Engineer: The target is the DNA/RNA-binding protein Alba-like domain-containing protein from Thermofilum: MVVALSSRDKDVIIIGEKSPGSYALEVLHRFRSGGKRIVLKAYGHNISKAAYVAETLRRVTGGKAAYCRIALNSEELGEETEEKCVPTIEIEMLYEG

The starting binder is: SEKKLKKAIKGFNERLEKYEKQGTPTPEQWAELIEYLLKLLGGDEPEGPPYTEEELKEAAKKL

Analyst: All structures and binding changes here are computed, not measured.

Engineer: What do the binder edits Leu5→Gln/Phe12→Met/Ala31→Lys/Ala60→Thr do to the strength of the complex?

Analyst: They're predicted to weaken it greatly. In the first helix, Gln5 gains a hydrogen bond to target Gly44's backbone but loses leucine's packing against target Ile47 and Pro87, while Met12 loses target Ile70. Lys31 puts a positive charge beside target Arg58, and Thr60 gives up most of alanine's contacts. Lost packing and repulsion may both contribute.

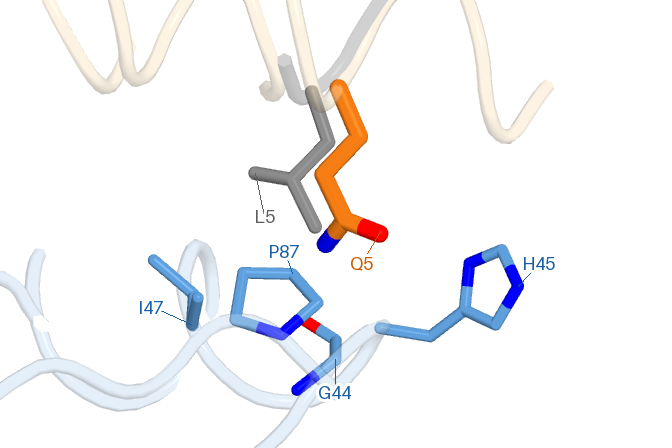
Leu5→Gln, with the old side chain gray, the new one orange, and target Gly44, His45, Ile47 and Pro87 blue. Only one of the repeated predictions is pictured each time, with dashes for its possible hydrogen bonds; some don't hold up in repeat predictions, and the text doesn't count them.

Engineer: True or false: Phe12→Leu/Ile34→Val/Glu53→Arg binds less tightly than the starting design.

Analyst: True, far less tightly in the prediction. The smaller Leu12 and Val34 both lose target Ile70. In the third helix, Arg53 replaces a salt bridge to target Arg59 with likely repulsion.

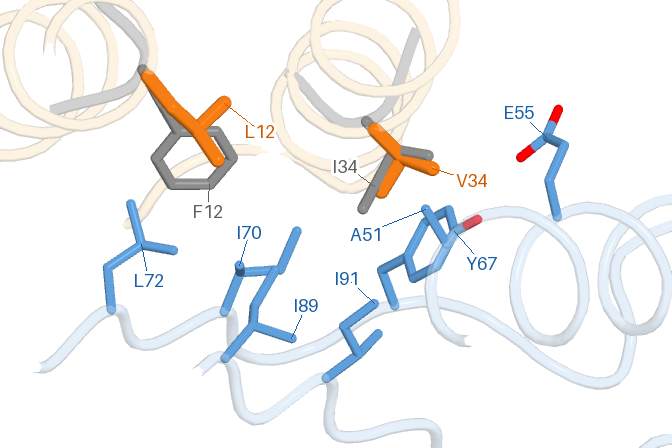
Ile34→Val and Phe12→Leu, with target Ala51, Tyr67, Ile70 and Leu72.

Engineer: How's binding affected by Leu5→Met?

Analyst: Positively, the model says, making this the running best. Methionine keeps leucine's hydrophobic contacts with target Ile47 and Pro87 and drops target Gly44. Its flexible chain may fit better, but the contacts don't explain the gain.

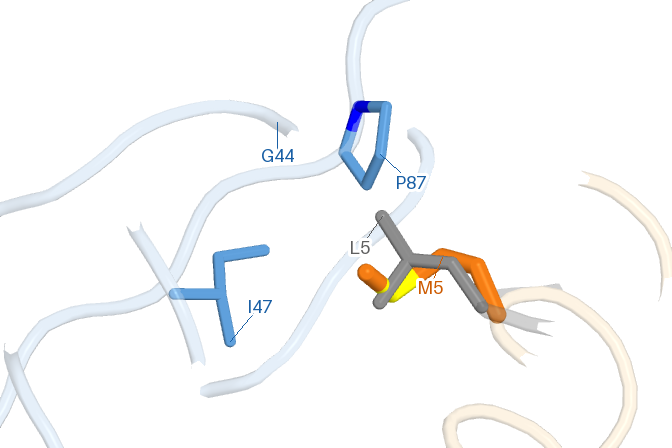
Leu5→Met, with target Gly44, Ile47 and Pro87.

Engineer: Can you tell me whether Pro27→Asp/Gly48→Asn/Pro50→Gly improves or worsens binding?

Analyst: It improves predicted binding, and all three edits carry forward. Pro27, in the second helix, only grazes the target, whereas Asp27 forms a salt bridge with target Arg58 and a hydrogen bond to target Tyr67's backbone. The edited loop residues make little contact, but binder Pro49 between them gains a backbone hydrogen bond with target Gly21. Either region could be responsible.

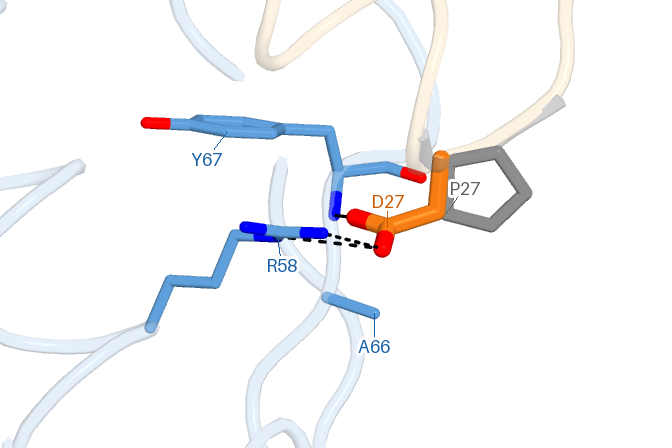
Pro27→Asp, with target Arg58, Ala66 and Tyr67.

Engineer: What does Pro46→Thr/Leu56→Ile/Ala59→Gly/Leu63→Met do to the complex?

Analyst: It's expected to weaken it. Leu63, at the binder's tail, rests against target Phe31, Arg32 and Tyr95, while methionine finds no lasting contact. Ile56 trades target Leu25 for Val60, and Gly59 may loosen the binder's third helix.

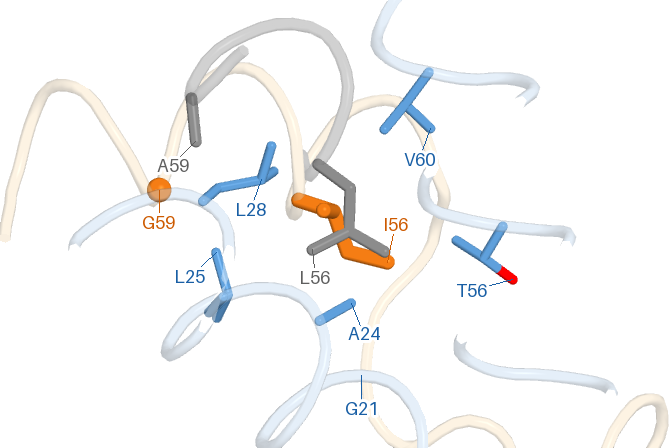
Leu56→Ile and Ala59→Gly, with target Ala24, Leu25, Leu28 and Val60.

Engineer: True or false: Glu28→Trp/Ala31→Asp/Asn48→Met/Lys62→Gln binds less tightly than the running best.

Analyst: True, according to the model. Asp31 gains a salt bridge to target Arg58 but loses target Tyr67, and binder Asp27 loses its bonds to both. The aspartates may be competing for one arginine. Trp28 adds no stable contact.

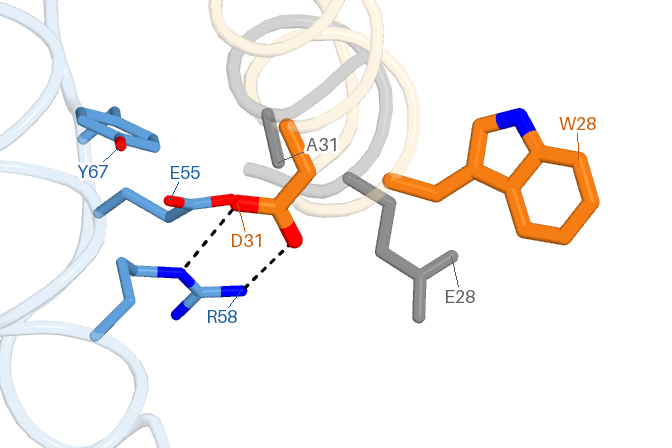
Ala31→Asp and Glu28→Trp, with target Glu55, Arg58 and Tyr67.

Engineer: How's binding affected in the next round, by Leu37→Tyr/Leu41→Pro/Pro49→Gly/Leu63→Phe?

Analyst: Very negatively, in the prediction. Tyr37 loses target Leu72, Pro41 scarcely reaches target Ser48 and may distort the second helix, and Gly49 loses the backbone bond to target Gly21. Phe63 keeps the tail's contacts and adds target Leu28, so the other edits seem likelier causes.

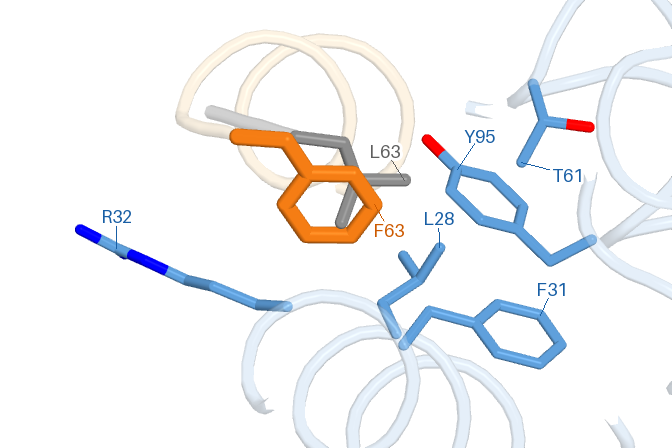
Leu63→Phe, with target Leu28, Phe31, Arg32 and Tyr95.

Engineer: Does Glu28→Ala/Pro49→Leu/Lys62→Glu/Leu63→Thr improve or worsen binding?

Analyst: It worsens modelled binding. Glu62 turns a like-charge pairing with target Arg32 into a salt bridge, and Thr63 hydrogen-bonds to target Tyr95. However, the tail loses its packing against target Phe31 and Tyr95, and Leu49 loses the bond to target Gly21. Those losses apparently outweigh the polar gains.

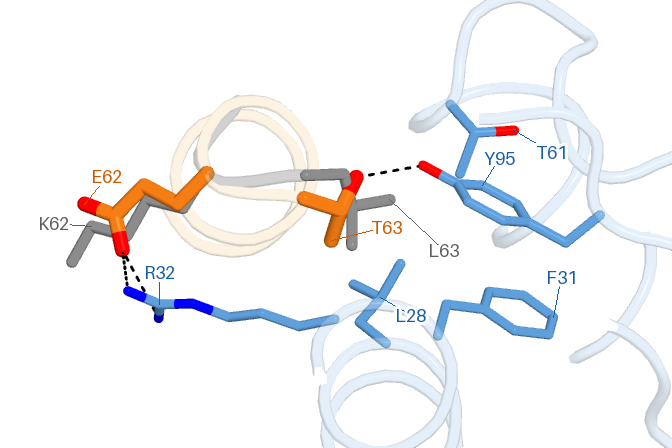
Leu63→Thr and Lys62→Glu, with target Phe31, Arg32 and Tyr95.

Engineer: What does Asn13→Ser/Leu37→Pro/Pro46→Leu/Glu53→Leu do to the strength of the complex?

Analyst: It sharply lowers the computed strength. The shorter Ser13 loses asparagine's hydrogen bond to target Leu72's backbone, and Leu53 cannot form the salt bridge with target Arg59. Pro37 exchanges target Leu72 for Ala51 and Ile89, and probably strains its helix, since proline lacks a backbone amide hydrogen.

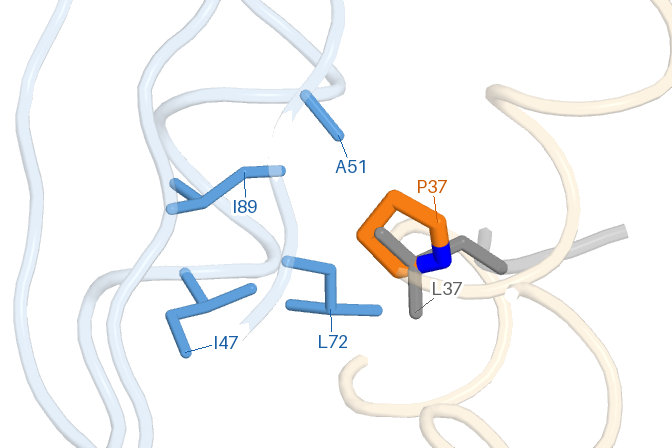
Leu37→Pro, with target Ile47, Ala51, Leu72 and Ile89.

Engineer: True or false: Ala8→Leu/Asp27→Val/Pro49→Ala/Glu53→Asp binds less tightly than the running best.

Analyst: True, by a wide predicted margin. Val27 gives up the salt bridge to target Arg58 and the bond to target Tyr67, and binder Trp30 loses its hydrogen bond to target Cys68's backbone. Ala49 and Asp53 preserve their predecessors' polar links, which makes position 27 the main suspect, though it isn't tested alone.

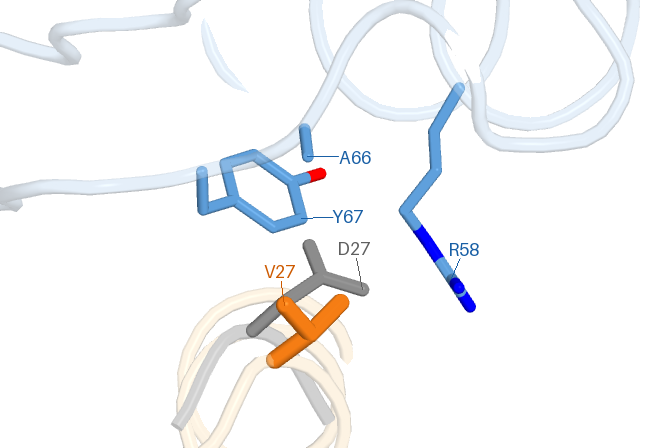
Asp27→Val, with target Arg58, Ala66 and Tyr67.

Engineer: How's binding affected by Met5→Leu/Gly43→Met/Asp44→Leu?

Analyst: It isn't, really, in the model, so the running best stays. Leu5 regains target Gly44, loop residue Met43 settles against target Ser48, Lys49 and Tyr52, and Leu44 remains peripheral. The added packing might offset the cost of undoing Leu5→Met.

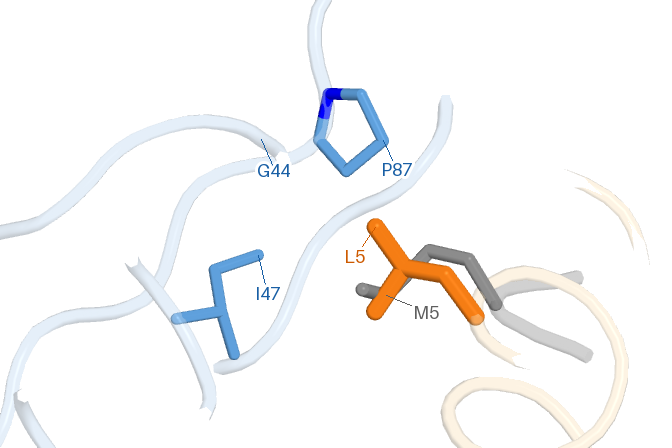
Met5→Leu, with target Gly44, Ile47 and Pro87.

Engineer: Can you tell me whether Glu28→Trp/Pro49→Lys/Leu56→Gln improves or worsens binding?

Analyst: It's predicted to worsen it. Leu56 sits on target Ala24 and Leu25, a hydrophobic patch that polar glutamine leaves. Lys49 loses the backbone bond to target Gly21, and Trp28 only brushes target Arg58, offering little apparent compensation.

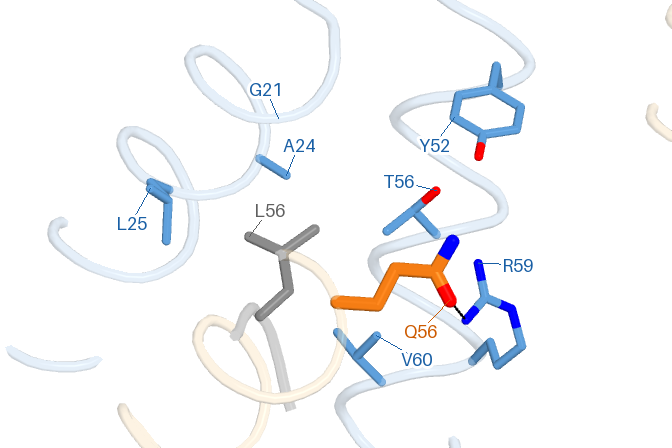
Leu56→Gln, with target Ala24, Leu25, Arg59 and Val60.

Engineer: What does Lys62→Asn alone do to the complex?

Analyst: Nothing notable is predicted, so it isn't kept this round. Asparagine removes a positive charge beside target Arg32 but also gives up lysine's packing there. The effects may cancel.

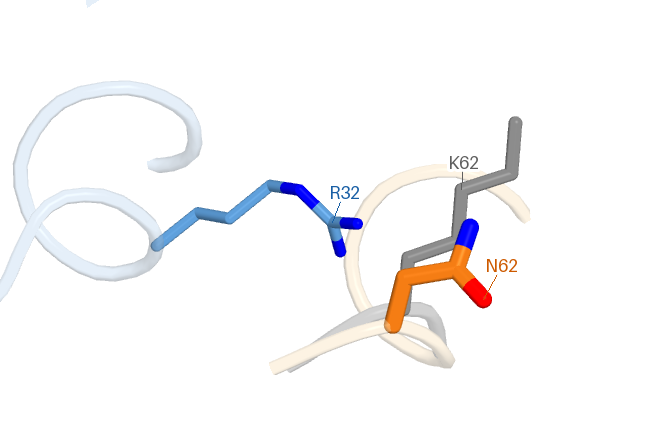
Lys62→Asn, with target Arg32.

Engineer: True or false: Ala31→Ser/Glu35→Val/Lys57→Arg/Lys62→Asn binds less tightly than the running best.

Analyst: False; it's predicted to bind more tightly, and all four edits carry forward. Ser31 keeps alanine's packing against target Arg58 and Tyr67 while adding hydrogen bonds to target Glu55 and Arg58. Val35 grazes target Glu55, and Arg57 stays on target Val60, though near the like charge of target Arg59. Ser31 is a plausible contributor, but no variant isolates it.

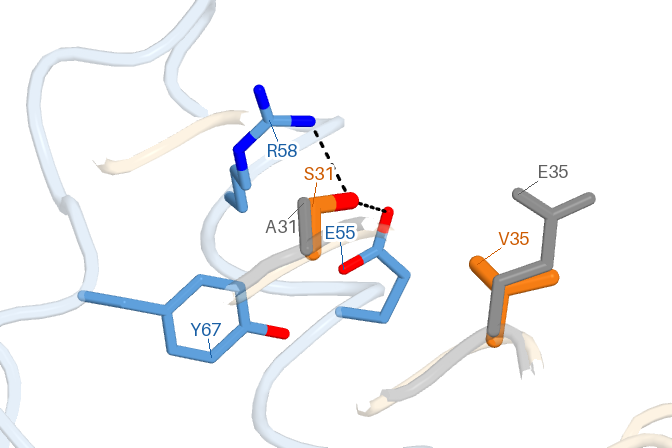
Ala31→Ser and Glu35→Val, with target Glu55, Arg58 and Tyr67.

Engineer: How's binding affected by Leu37→Met/Arg57→Trp/Asn62→Tyr/Leu63→Ala?

Analyst: Negatively, with a large computed drop. Ala63 seems too small to cover target Phe31, Arg32 and Tyr95 as leucine does, and Tyr62 finds no lasting partner. Met37 keeps target Leu72 and adds Ile47 and Ile89, while Trp57 keeps target Val60, so the tail is the likeliest source.

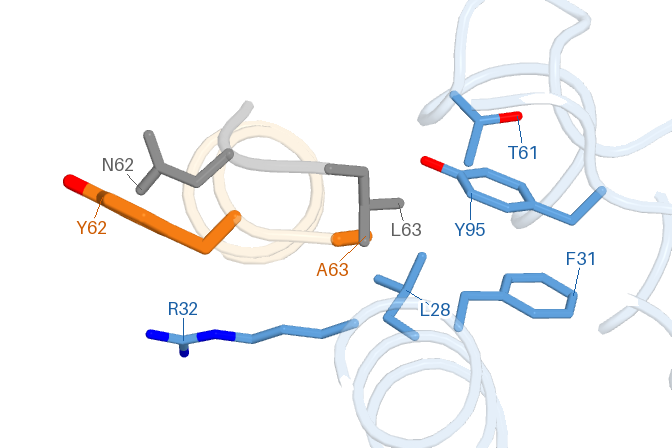
Leu63→Ala and Asn62→Tyr, with target Phe31, Arg32 and Tyr95.

Engineer: Does Phe12→Leu/Pro46→Asp/Ala60→Met/Asn62→Ala improve or worsen binding?

Analyst: It greatly worsens predicted binding, despite new hydrogen bonds from Asp46 to target Tyr52 and from Ala62's backbone to target Arg32. Leu12 again loses target Ile70. Met60 loses target Leu28 and Val60, and its bulk may displace binder Leu63, which leaves target Phe31.

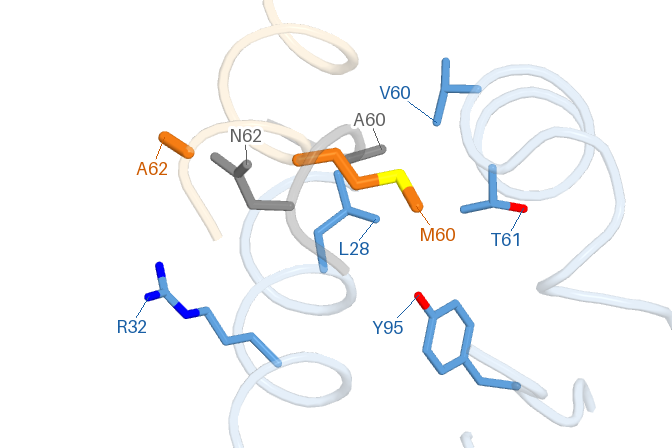
Ala60→Met and Asn62→Ala, with target Leu28, Arg32, Val60 and Thr61.

Engineer: Which design comes out best overall?

Analyst: The one carrying Leu5→Met/Pro27→Asp/Ala31→Ser/Glu35→Val/Gly48→Asn/Pro50→Gly/Lys57→Arg/Lys62→Asn. It's predicted to bind far better than the start, with a confidently modelled interface: SEKKMKKAIKGFNERLEKYEKQGTPTDEQWSELIVYLLKLLGGDEPENPGYTEEELREAAKNL

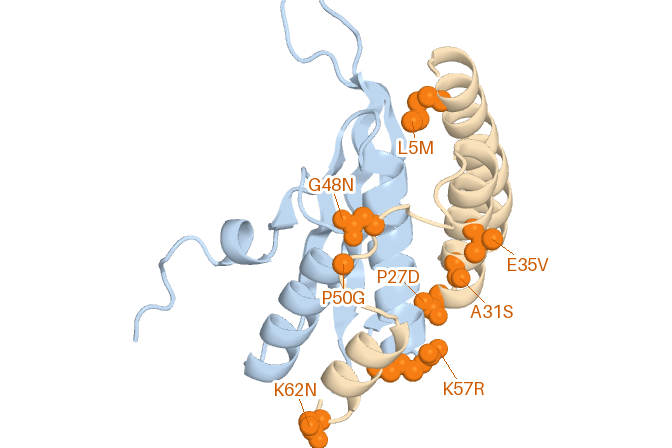
The final complex, with the target pale blue, the binder pale orange, and side chains that differ from the start as orange spheres.

Engineer: What does this target want from a binder?

Analyst: The predictions favor broad hydrophobic packing. That means methionine at binder position 5, Phe12 and Ile34 against target Ile70, Trp30 along target Tyr67 to Ile70, and Leu37 on target Leu72. Farther along, they favor Leu56 on target Ala24 and Leu25, a small alanine at 60, and a substantial hydrophobic residue such as leucine at 63 against target Phe31 and Tyr95.

They also favor polar anchors: acidic residues at binder positions 27 and 53 facing target Arg58 and Arg59, a small, uncharged hydrogen-bonding residue at 31, and bonds from Asn13 and Pro49 to the target's backbone.

Most edits come in groups, so individual roles remain inferences. Still, the predictions argue against new prolines within the second helix, positive charges at binder positions 31 and 53, an aspartate at 31 competing with Asp27, extra bulk at 60, and trading established hydrophobic packing for new polar contacts.